The target was the urease accessory protein UreE: MQRVTSYLPAGTPSSNPIDRVELPHDLRHLRRKLLHLENGEMVMLDLKEPVLFANGDLLVREDGELIEIVAAPEKLFEIKPRNRLHLIELAWHLGNRHLSAQIEEERILILRDHVIRAMLEGLGATVTEVSEPFQPARGAYHAHGGHSHGHDHGHSHGHDHHDHSHD

The starting binder was an 81-residue minibinder: QLLERLAAQFDEDFLRTALYIVKNSPNPEEMLERLAEEYKEFLKEQAERRRERERRGGEGIEDAEIMEEFEFYERFERRIQ

A model of the two together, with the target as the first chain:
């Protein structure tokens, strides 16, 4: 079984990968994990620090072969602002609610939440359903210790107990 | 048969890993059954270690358990080569 102790960021000039693994965003924040690859092989991921892998990042096996990380499509809302100032206002409202968001120059992507959709539409945003890879922005301190499905506030049945164990 | 019985006892991640490990063995069915029996003992021992670690303040348990599982599979794989 091969070990992986390093990776190359997407776009790094390299040889072609020999295998790939497709993962949604909440399964791409990794440090140590046994990964089952598409071709039936396995690798032991063992990194010094956690990484939120992006689409196209390349895991480096100890034998030098490369494995491509593929970001799986996820059910998202695409949020279109009227203009750049409106984009900033929308992002501020989402950040104020501690929501994971992918912020682009002309749109924002979030996980689907009907309450948040209603808020955004009330602020004048155009909200549509899309299925795309999700790469949420990282928080300034990275102290939260995890990805959030922040829409589960009313139905969170225990996600919060484990947060106390990080201290 | 064997796979159906093991699927009732173990999760899919274990079964995929076990099948990968034994695939090139001269007797894959026998090795799969042995691996499953040893994995049961491993889980019992790991659960005991988890309880002890939790008594001592319980930091890094998940990381330690992931490494223990990697070592378990590596040891078994080495023995059947």
């Amino acid at each position: 079984m091969q070990r992986v102790t390093s990776y190359l960021p997407a776009g790094t000039p390299s040889s072609n990968p020999i295998d790939r693994v497709e993962l949604p965003h909440d399964l791409r924040h990794l440090r140590r994990k046994l990964l089952h690859l598409e071709n039936g092989e396995m690798v032991m991921l063992d990194l010094k620090e956690p990484v939120l892998f992006a689409n196209g990042d390349l895991l480096v096996r100890e034998d030098g072969e490369l494995i491509e990380i593929v970001a799986a499509p996820e059910k998202l809302f695409e949020i279109k602002p009227r203009n750049r100032l409106h984009l900033i206002e929308l992002a501020w409202h989402l950040g104020n609610r501690h929501l994971s968001a992918q912020i682009e120059e002309e749109r924002i992507l979030i996980l689907r939440d009907h309450v948040i959709r209603a808020m955004l539409e009330g602020l004048g945003a155009t909200v549509t359903e899309v299925s795309e890879p999700f790469q949420p922005a990282r928080g300034a301190y990275h102290a939260h210790g995890g990805h959030s499905h922040g829409h589960d506030h009313g139905h969170s049945h225990g996600h919060d107990h484990h947060d106390h164990s990080h201290d | 048969q064997l796979l159906e019985r093991l699927a009732a006892q173990f999760d899919e991640d274990f079964l995929r890993t076990a099948l990968y490990i034994v695939k090139n063995s001269p007797n894959p069915e026998e090795m799969l059954e042995r691996l499953a029996e040893e994995y049961k003992e491993f889980l019992k021992e790991q659960a005991e270690r988890r309880r002890e670690r939790e008594r001592r303040g319980g930091e890094g348990i998940e990381d330690a358990e992931i490494m223990e599982e990697f070592e378990f599979y590596e040891r078994f794989e080495r023995r059947i080569q």

The site lay mainly on the target's strands, at Arg32 to Leu34, His36, Gly40 to Met42 and Met44, with Arg31 in an adjoining loop. From the binder's second helix, Arg16 rested on His36, Thr17 hydrogen-bonded to His36 and touched Met42, and Tyr20 covered Gly40 to Met42 while hydrogen-bonding to Glu41. From its fourth helix, Asp63 paired with Arg31, Ile66 and Met67 leaned on Arg32, Phe70 lay against Leu34 and Met44, and Tyr73 met Leu34. All structures and binding changes described here were computed, and none was measured in the laboratory.

Computationally, the candidate carrying R16S+T17K bound less favorably than the parent sequence. Both original residues had engaged the target's His36, and without them no reliable binding position emerged. Serine may have been too short to reach the ring, and lysine too long to reproduce threonine's close hydrogen bond.

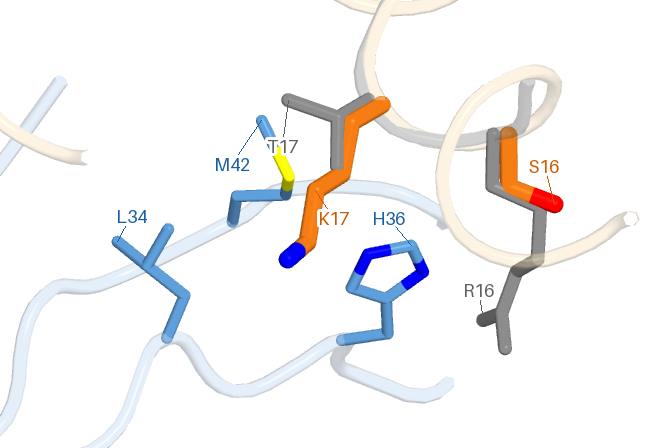
R16S+T17K beside target Leu34, His36 and Met42, with old side chains gray, new ones orange and target residues blue. In every panel, a dashed line is a polar contact in that particular model; the text follows the consensus of the predictions, so the two can differ.

With R16Q+F70L, recognition of the target was predicted to deteriorate sharply, and the binder's placement became uncertain. Glutamine shortened the side chain lying on the target's His36, while leucine offered Leu34 and Met44 less surface than an aromatic ring. Either loss could have been responsible.

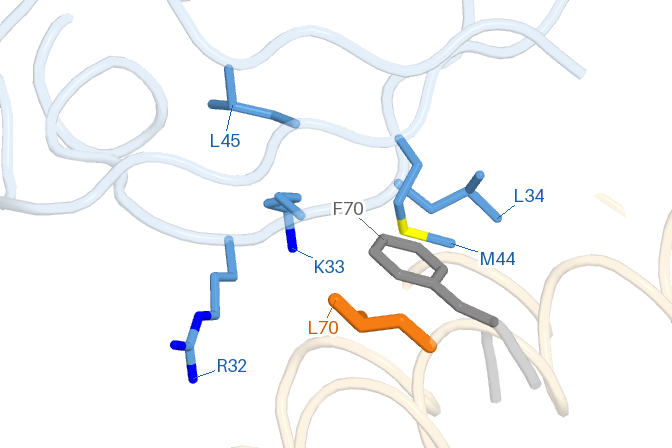
F70L among target Arg32, Lys33, Leu34, Met44 and Leu45.

Y20F+F70W seemed to enhance predicted affinity. Binder Phe20 kept contact with the target's Glu41 and Met42 but gave up Gly40 and the hydrogen bond. Trp70 spread over target Arg32, Lys33, Met44 and Asp46 and hydrogen-bonded to the Leu45 backbone, something phenylalanine's ring cannot do. The binder shifted, gaining links from Arg16 to target His36, Ile21 to Met1 and Glu74 to Arg3, while Asp63 and Ile66 lost their partners. The broad indole was the likelier source of the gain, although it was not tested alone. This candidate became the parent sequence.

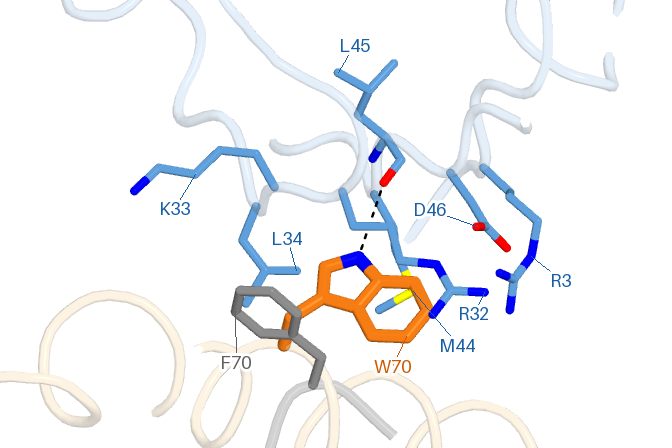
F70W with target Arg3, Arg32 to Leu34 and Met44 to Asp46, the old binder superposed on the new pose.

Engineered into that parent, R16L+T17I greatly loosened modelled binding and left no dependable arrangement of the complex. Both binder positions had been hydrogen-bonding to the target's His36. Aliphatic side chains could not do so, suggesting that hydrophobic bulk was a poor replacement for polar partners at this histidine.

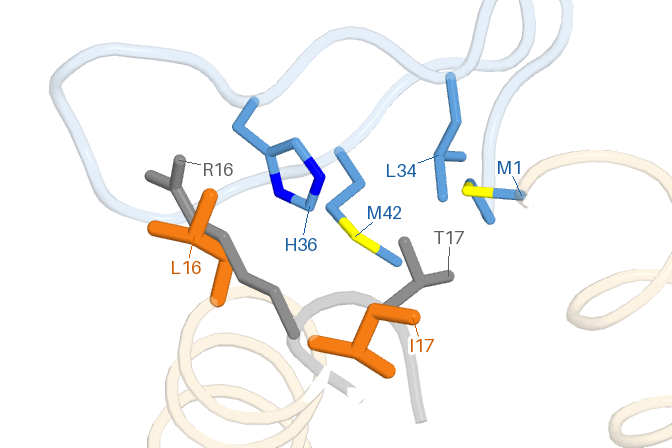
R16L+T17I near target Met1, Leu34, His36 and Met42.

In the calculations, the binder bearing I66G+E69R compared very unfavorably with the parent sequence and could not be placed with confidence. Ile66 had no consistent partner, and Glu69 merely rested on the target's Leu34, so contacts explained little. Glycine may have weakened the fourth helix, or arginine may have been repelled by the basic stretch from target Arg31 to Lys33.

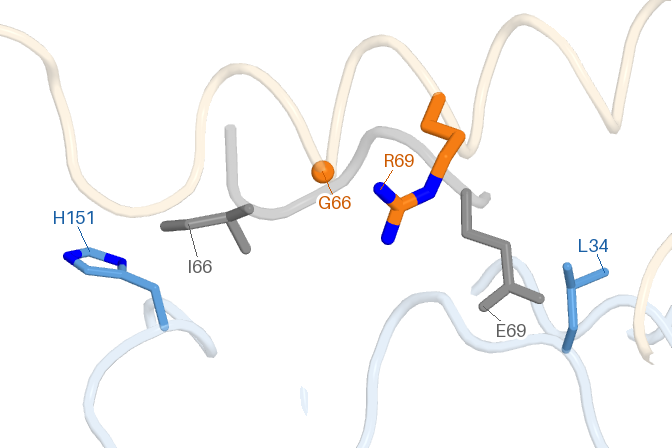
I66G+E69R with target Leu34 and His151, the candidate superposed on the earlier pose.

Upon introduction of T17V+F20S, recognition was expected to decline steeply, with no well-defined complex. Valine has nearly threonine's shape but lacks the hydroxyl that bonded to the target's His36. Serine removed the ring covering target Glu41 and Met42. The second helix thus probably lost a polar anchor and a packing surface together.

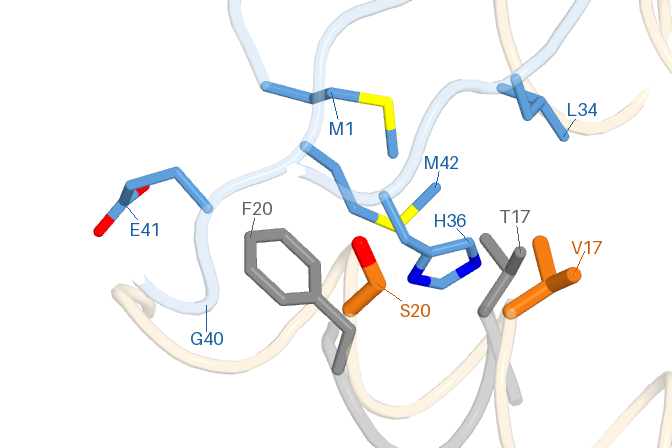
T17V+F20S with target Met1, Leu34, His36 and Gly40 to Met42, the candidate overlaid on the earlier pose.

T17I+W70L appeared to diminish computed affinity severely, and no trustworthy binding mode remained. Isoleucine again removed the hydroxyl facing the target's His36. Leucine could neither bond to the target's Leu45 backbone nor, presumably, span the surface that tryptophan had covered.

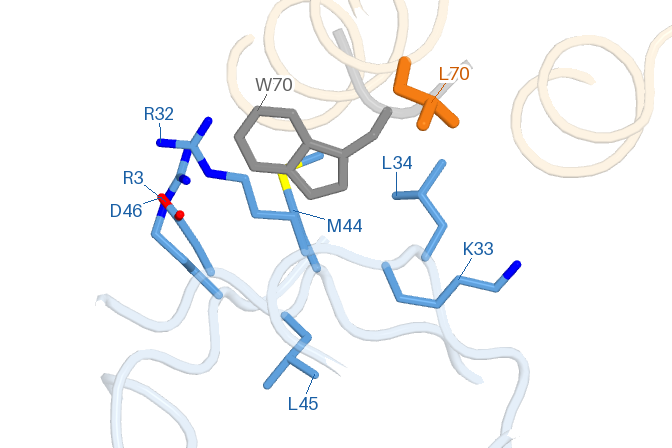
W70L with target Arg3, Arg32 to Leu34 and Met44 to Asp46, the candidate overlaid on the earlier pose.

Built into the parent sequence, I21F+W70Q markedly weakened predicted binding, leaving the binder's position unresolved. Glutamine can donate a hydrogen bond but lacks the indole's flat face, which hinted that a donor alone was insufficient at binder position 70. However, the bulkier Phe21 may also have fitted poorly where isoleucine had touched the target's Met1.

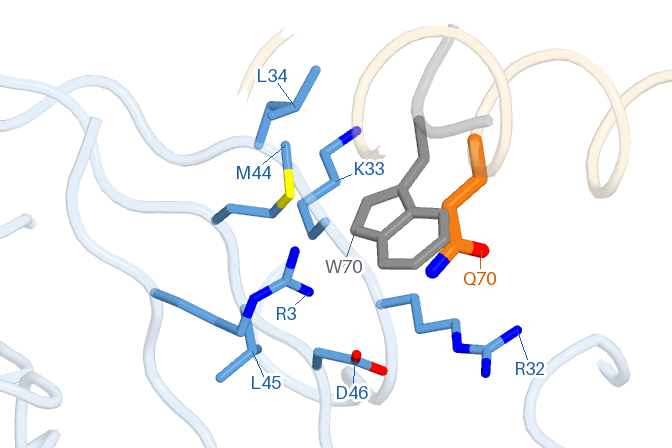
W70Q with target Arg3, Arg32 to Leu34 and Met44 to Asp46, the candidate placed on the earlier pose.

Computationally, the candidate with F20Y+M67D bound more favorably than its parent. In a shifted pose, the restored Tyr20 regained its hydrogen bond to the target's Glu41, kept Met42 and reached Met1. Asp67 only grazed target Arg32, against which methionine had packed, but it brought negative charge toward a basic patch. The recovered hydrogen bond and better charge matching were both plausible contributors, and both substitutions were carried forward.

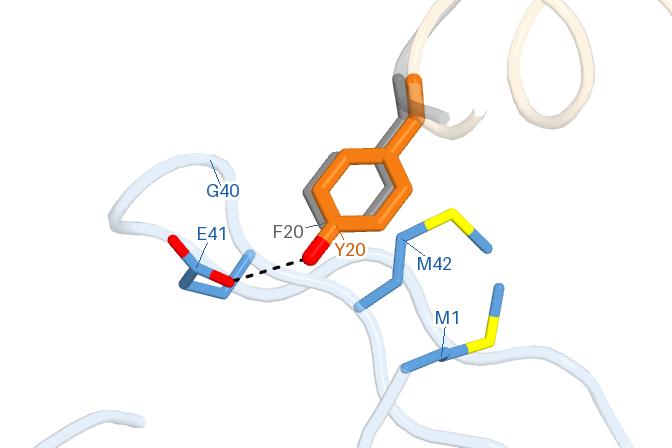
F20Y beside target Met1, Gly40, Glu41 and Met42.

When D63E+I66E was added, recognition was predicted to improve. Neither original residue had a stable contact, and the new glutamates only brushed the target, Glu63 at His144 and Glu66 at Arg32 and Lys33. The clearer changes lay elsewhere. As the binder moved, its Asp67 and Glu71 formed salt bridges with target Arg31 and Arg32, respectively, and Trp70 reached Arg3. The hydrogen bond from Arg16 to target His36 and the contact of Glu69 with Leu34 were lost. A more acidic helix may have settled better against the basic patch. This became the new parent sequence.

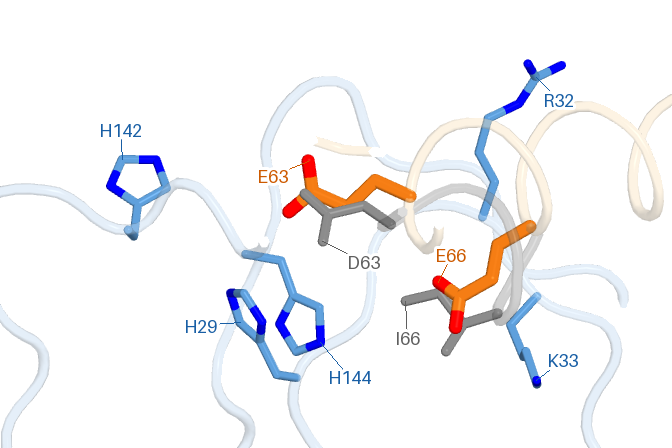
D63E+I66E with target His29, Arg32, Lys33, His142 and His144, the old binder superposed on the new pose.

D67S+E74P seemed to reduce modelled affinity drastically, and no credible placement was found. Serine removed the charge that had paired with the target's Arg31. Proline replaced a glutamate lying on target Met44 and, lacking a backbone NH, probably distorted the helix one turn from binder Trp70.

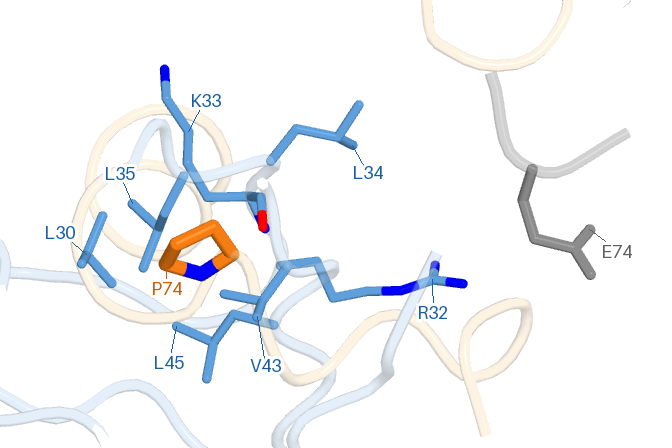
E74P with target Leu30, Arg32 to Leu35, Val43 and Leu45, the candidate overlaid on the earlier pose.

Introduced into the parent sequence, Y20I+E59I loosened computed binding substantially. Of tyrosine's partners on the target, Ile20 retained only Met42, losing Met1 and Glu41 along with the hydrogen bond. In a binder loop, Ile59 gave up a faint contact with target Gly145 and Gly146. A new salt bridge from binder Lys23 to Glu41 did not compensate, suggesting that the aromatic ring's coverage mattered.

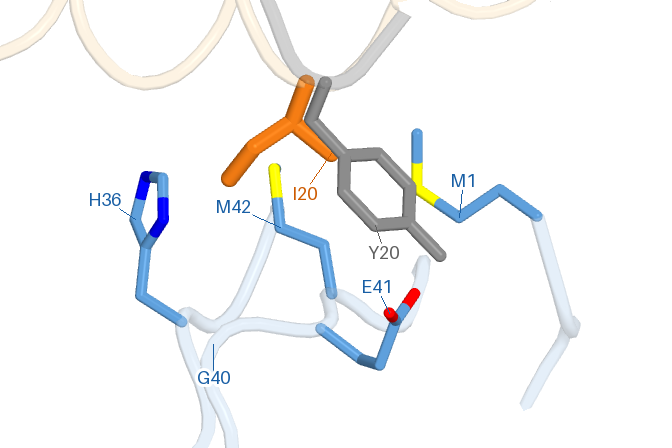
Y20I beside target Met1, His36 and Gly40 to Met42.

As modelled, the binder carrying R16P+E74L bound less well than the parent. Pro16 scarcely reached the target's His36 and may have strained its helix, whereas Leu74 preserved the contact with Met44. The pose changed: Asp67 traded target Arg31 for Lys33, Glu71 lost Arg32, and Trp70 lost Arg3. New contacts from Glu69 to target Leu34 and Tyr73 to Met1 apparently did not make up the difference.

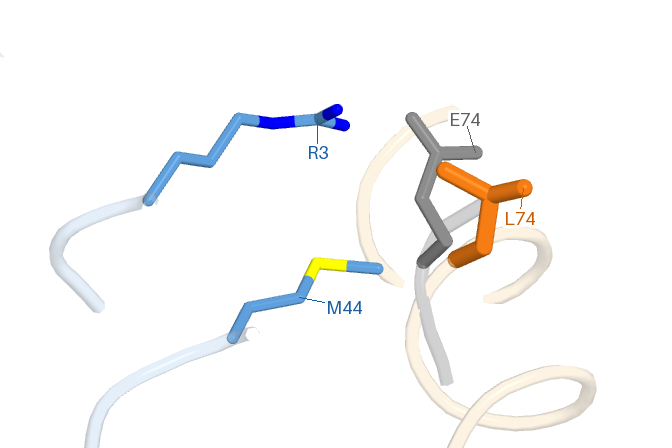
E74L with target Arg3 and Met44, the old binder superposed on the new pose.

With R16Y+I21F in place, recognition was expected to worsen greatly. Tyr16 still lay against the target's His36, but Phe21 kept only a glancing contact with Met1. The binder shifted, and its Tyr20 lost both packing and hydrogen bonding to target Glu41. The two new rings may have displaced the second helix from its preferred seat.

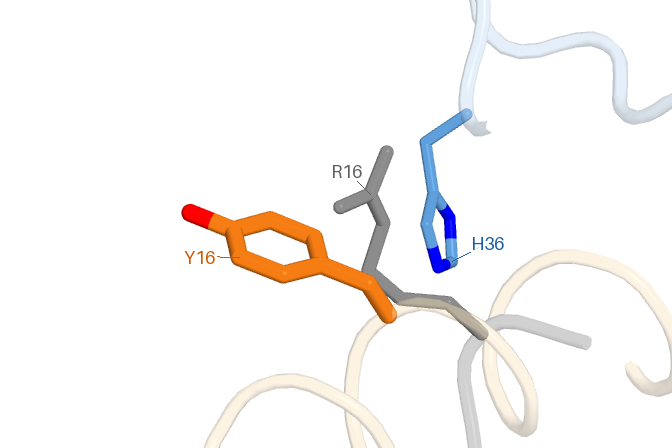
R16Y beside target His36.

D13N+E74D appeared to leave predicted affinity essentially intact. Asn13, like the aspartate before it, just skimmed the target's His36. The shorter Asp74 exchanged packing on target Met44 for a salt bridge with Arg3, which binder Glu77 also engaged, while Trp70 lost its contact with that arginine. Gains and losses seemingly balanced, and the parent sequence was retained.

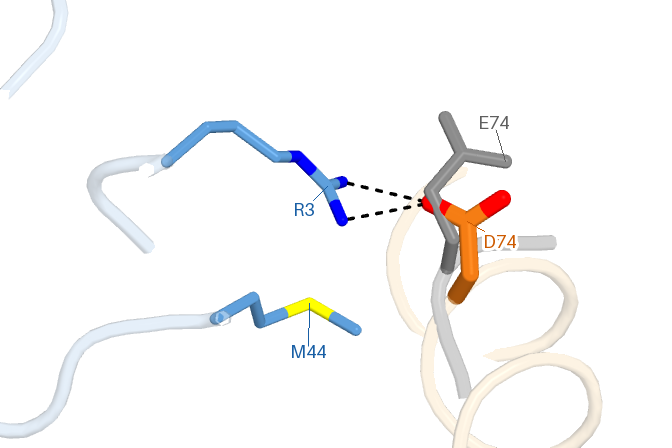
E74D beside target Arg3 and Met44.

The best design overall differed from the start by D63E+I66E+M67D+F70W, with Tyr20 restored. It was predicted to bind far better than the starting binder, through a confidently modelled interface.

Its sequence was: QLLERLAAQFDEDFLRTALYIVKNSPNPEEMLERLAEEYKEFLKEQAERRRERERRGGEGIEEAEEDEEWEFYERFERRIQ

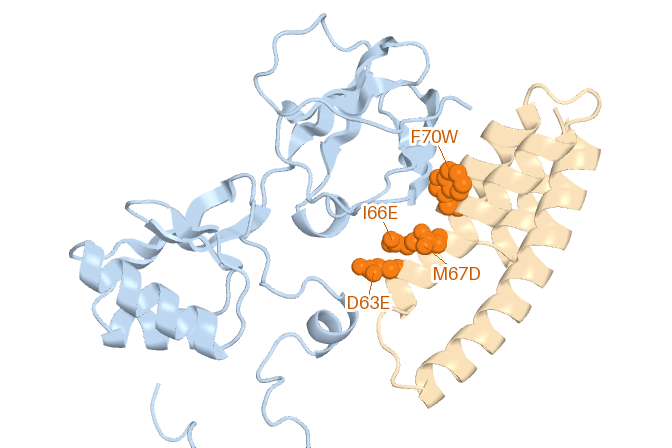
The whole final complex, with the target pale blue, the binder pale orange and side chains that differ from the start as orange spheres.

Taken together, the predictions favored two aromatic anchors on the binder. Tryptophan at position 70 covered target Arg3, Arg32 to Leu34, Met44 and Asp46 and bonded to the Leu45 backbone. Tyrosine at position 20 covered Met1, Glu41 and Met42 and bonded to Glu41, although phenylalanine was tolerated. Near the target's His36, they favored keeping Arg16 and the small hydroxyl-bearing Thr17, with Ile21 against Met1. Along the fourth helix they favored acidic residues facing the basic patch, with Asp67 and Glu71 forming salt bridges and Glu63 and Glu66 nearby. Position 74 accepted glutamate or aspartate.

The predictions disfavored smaller, nonaromatic residues at either anchor, loss of the position 17 hydroxyl, phenylalanine at position 21, and glycine or proline within the contacting helices. Because every candidate carried two substitutions, these preferences remained inferences from paired changes.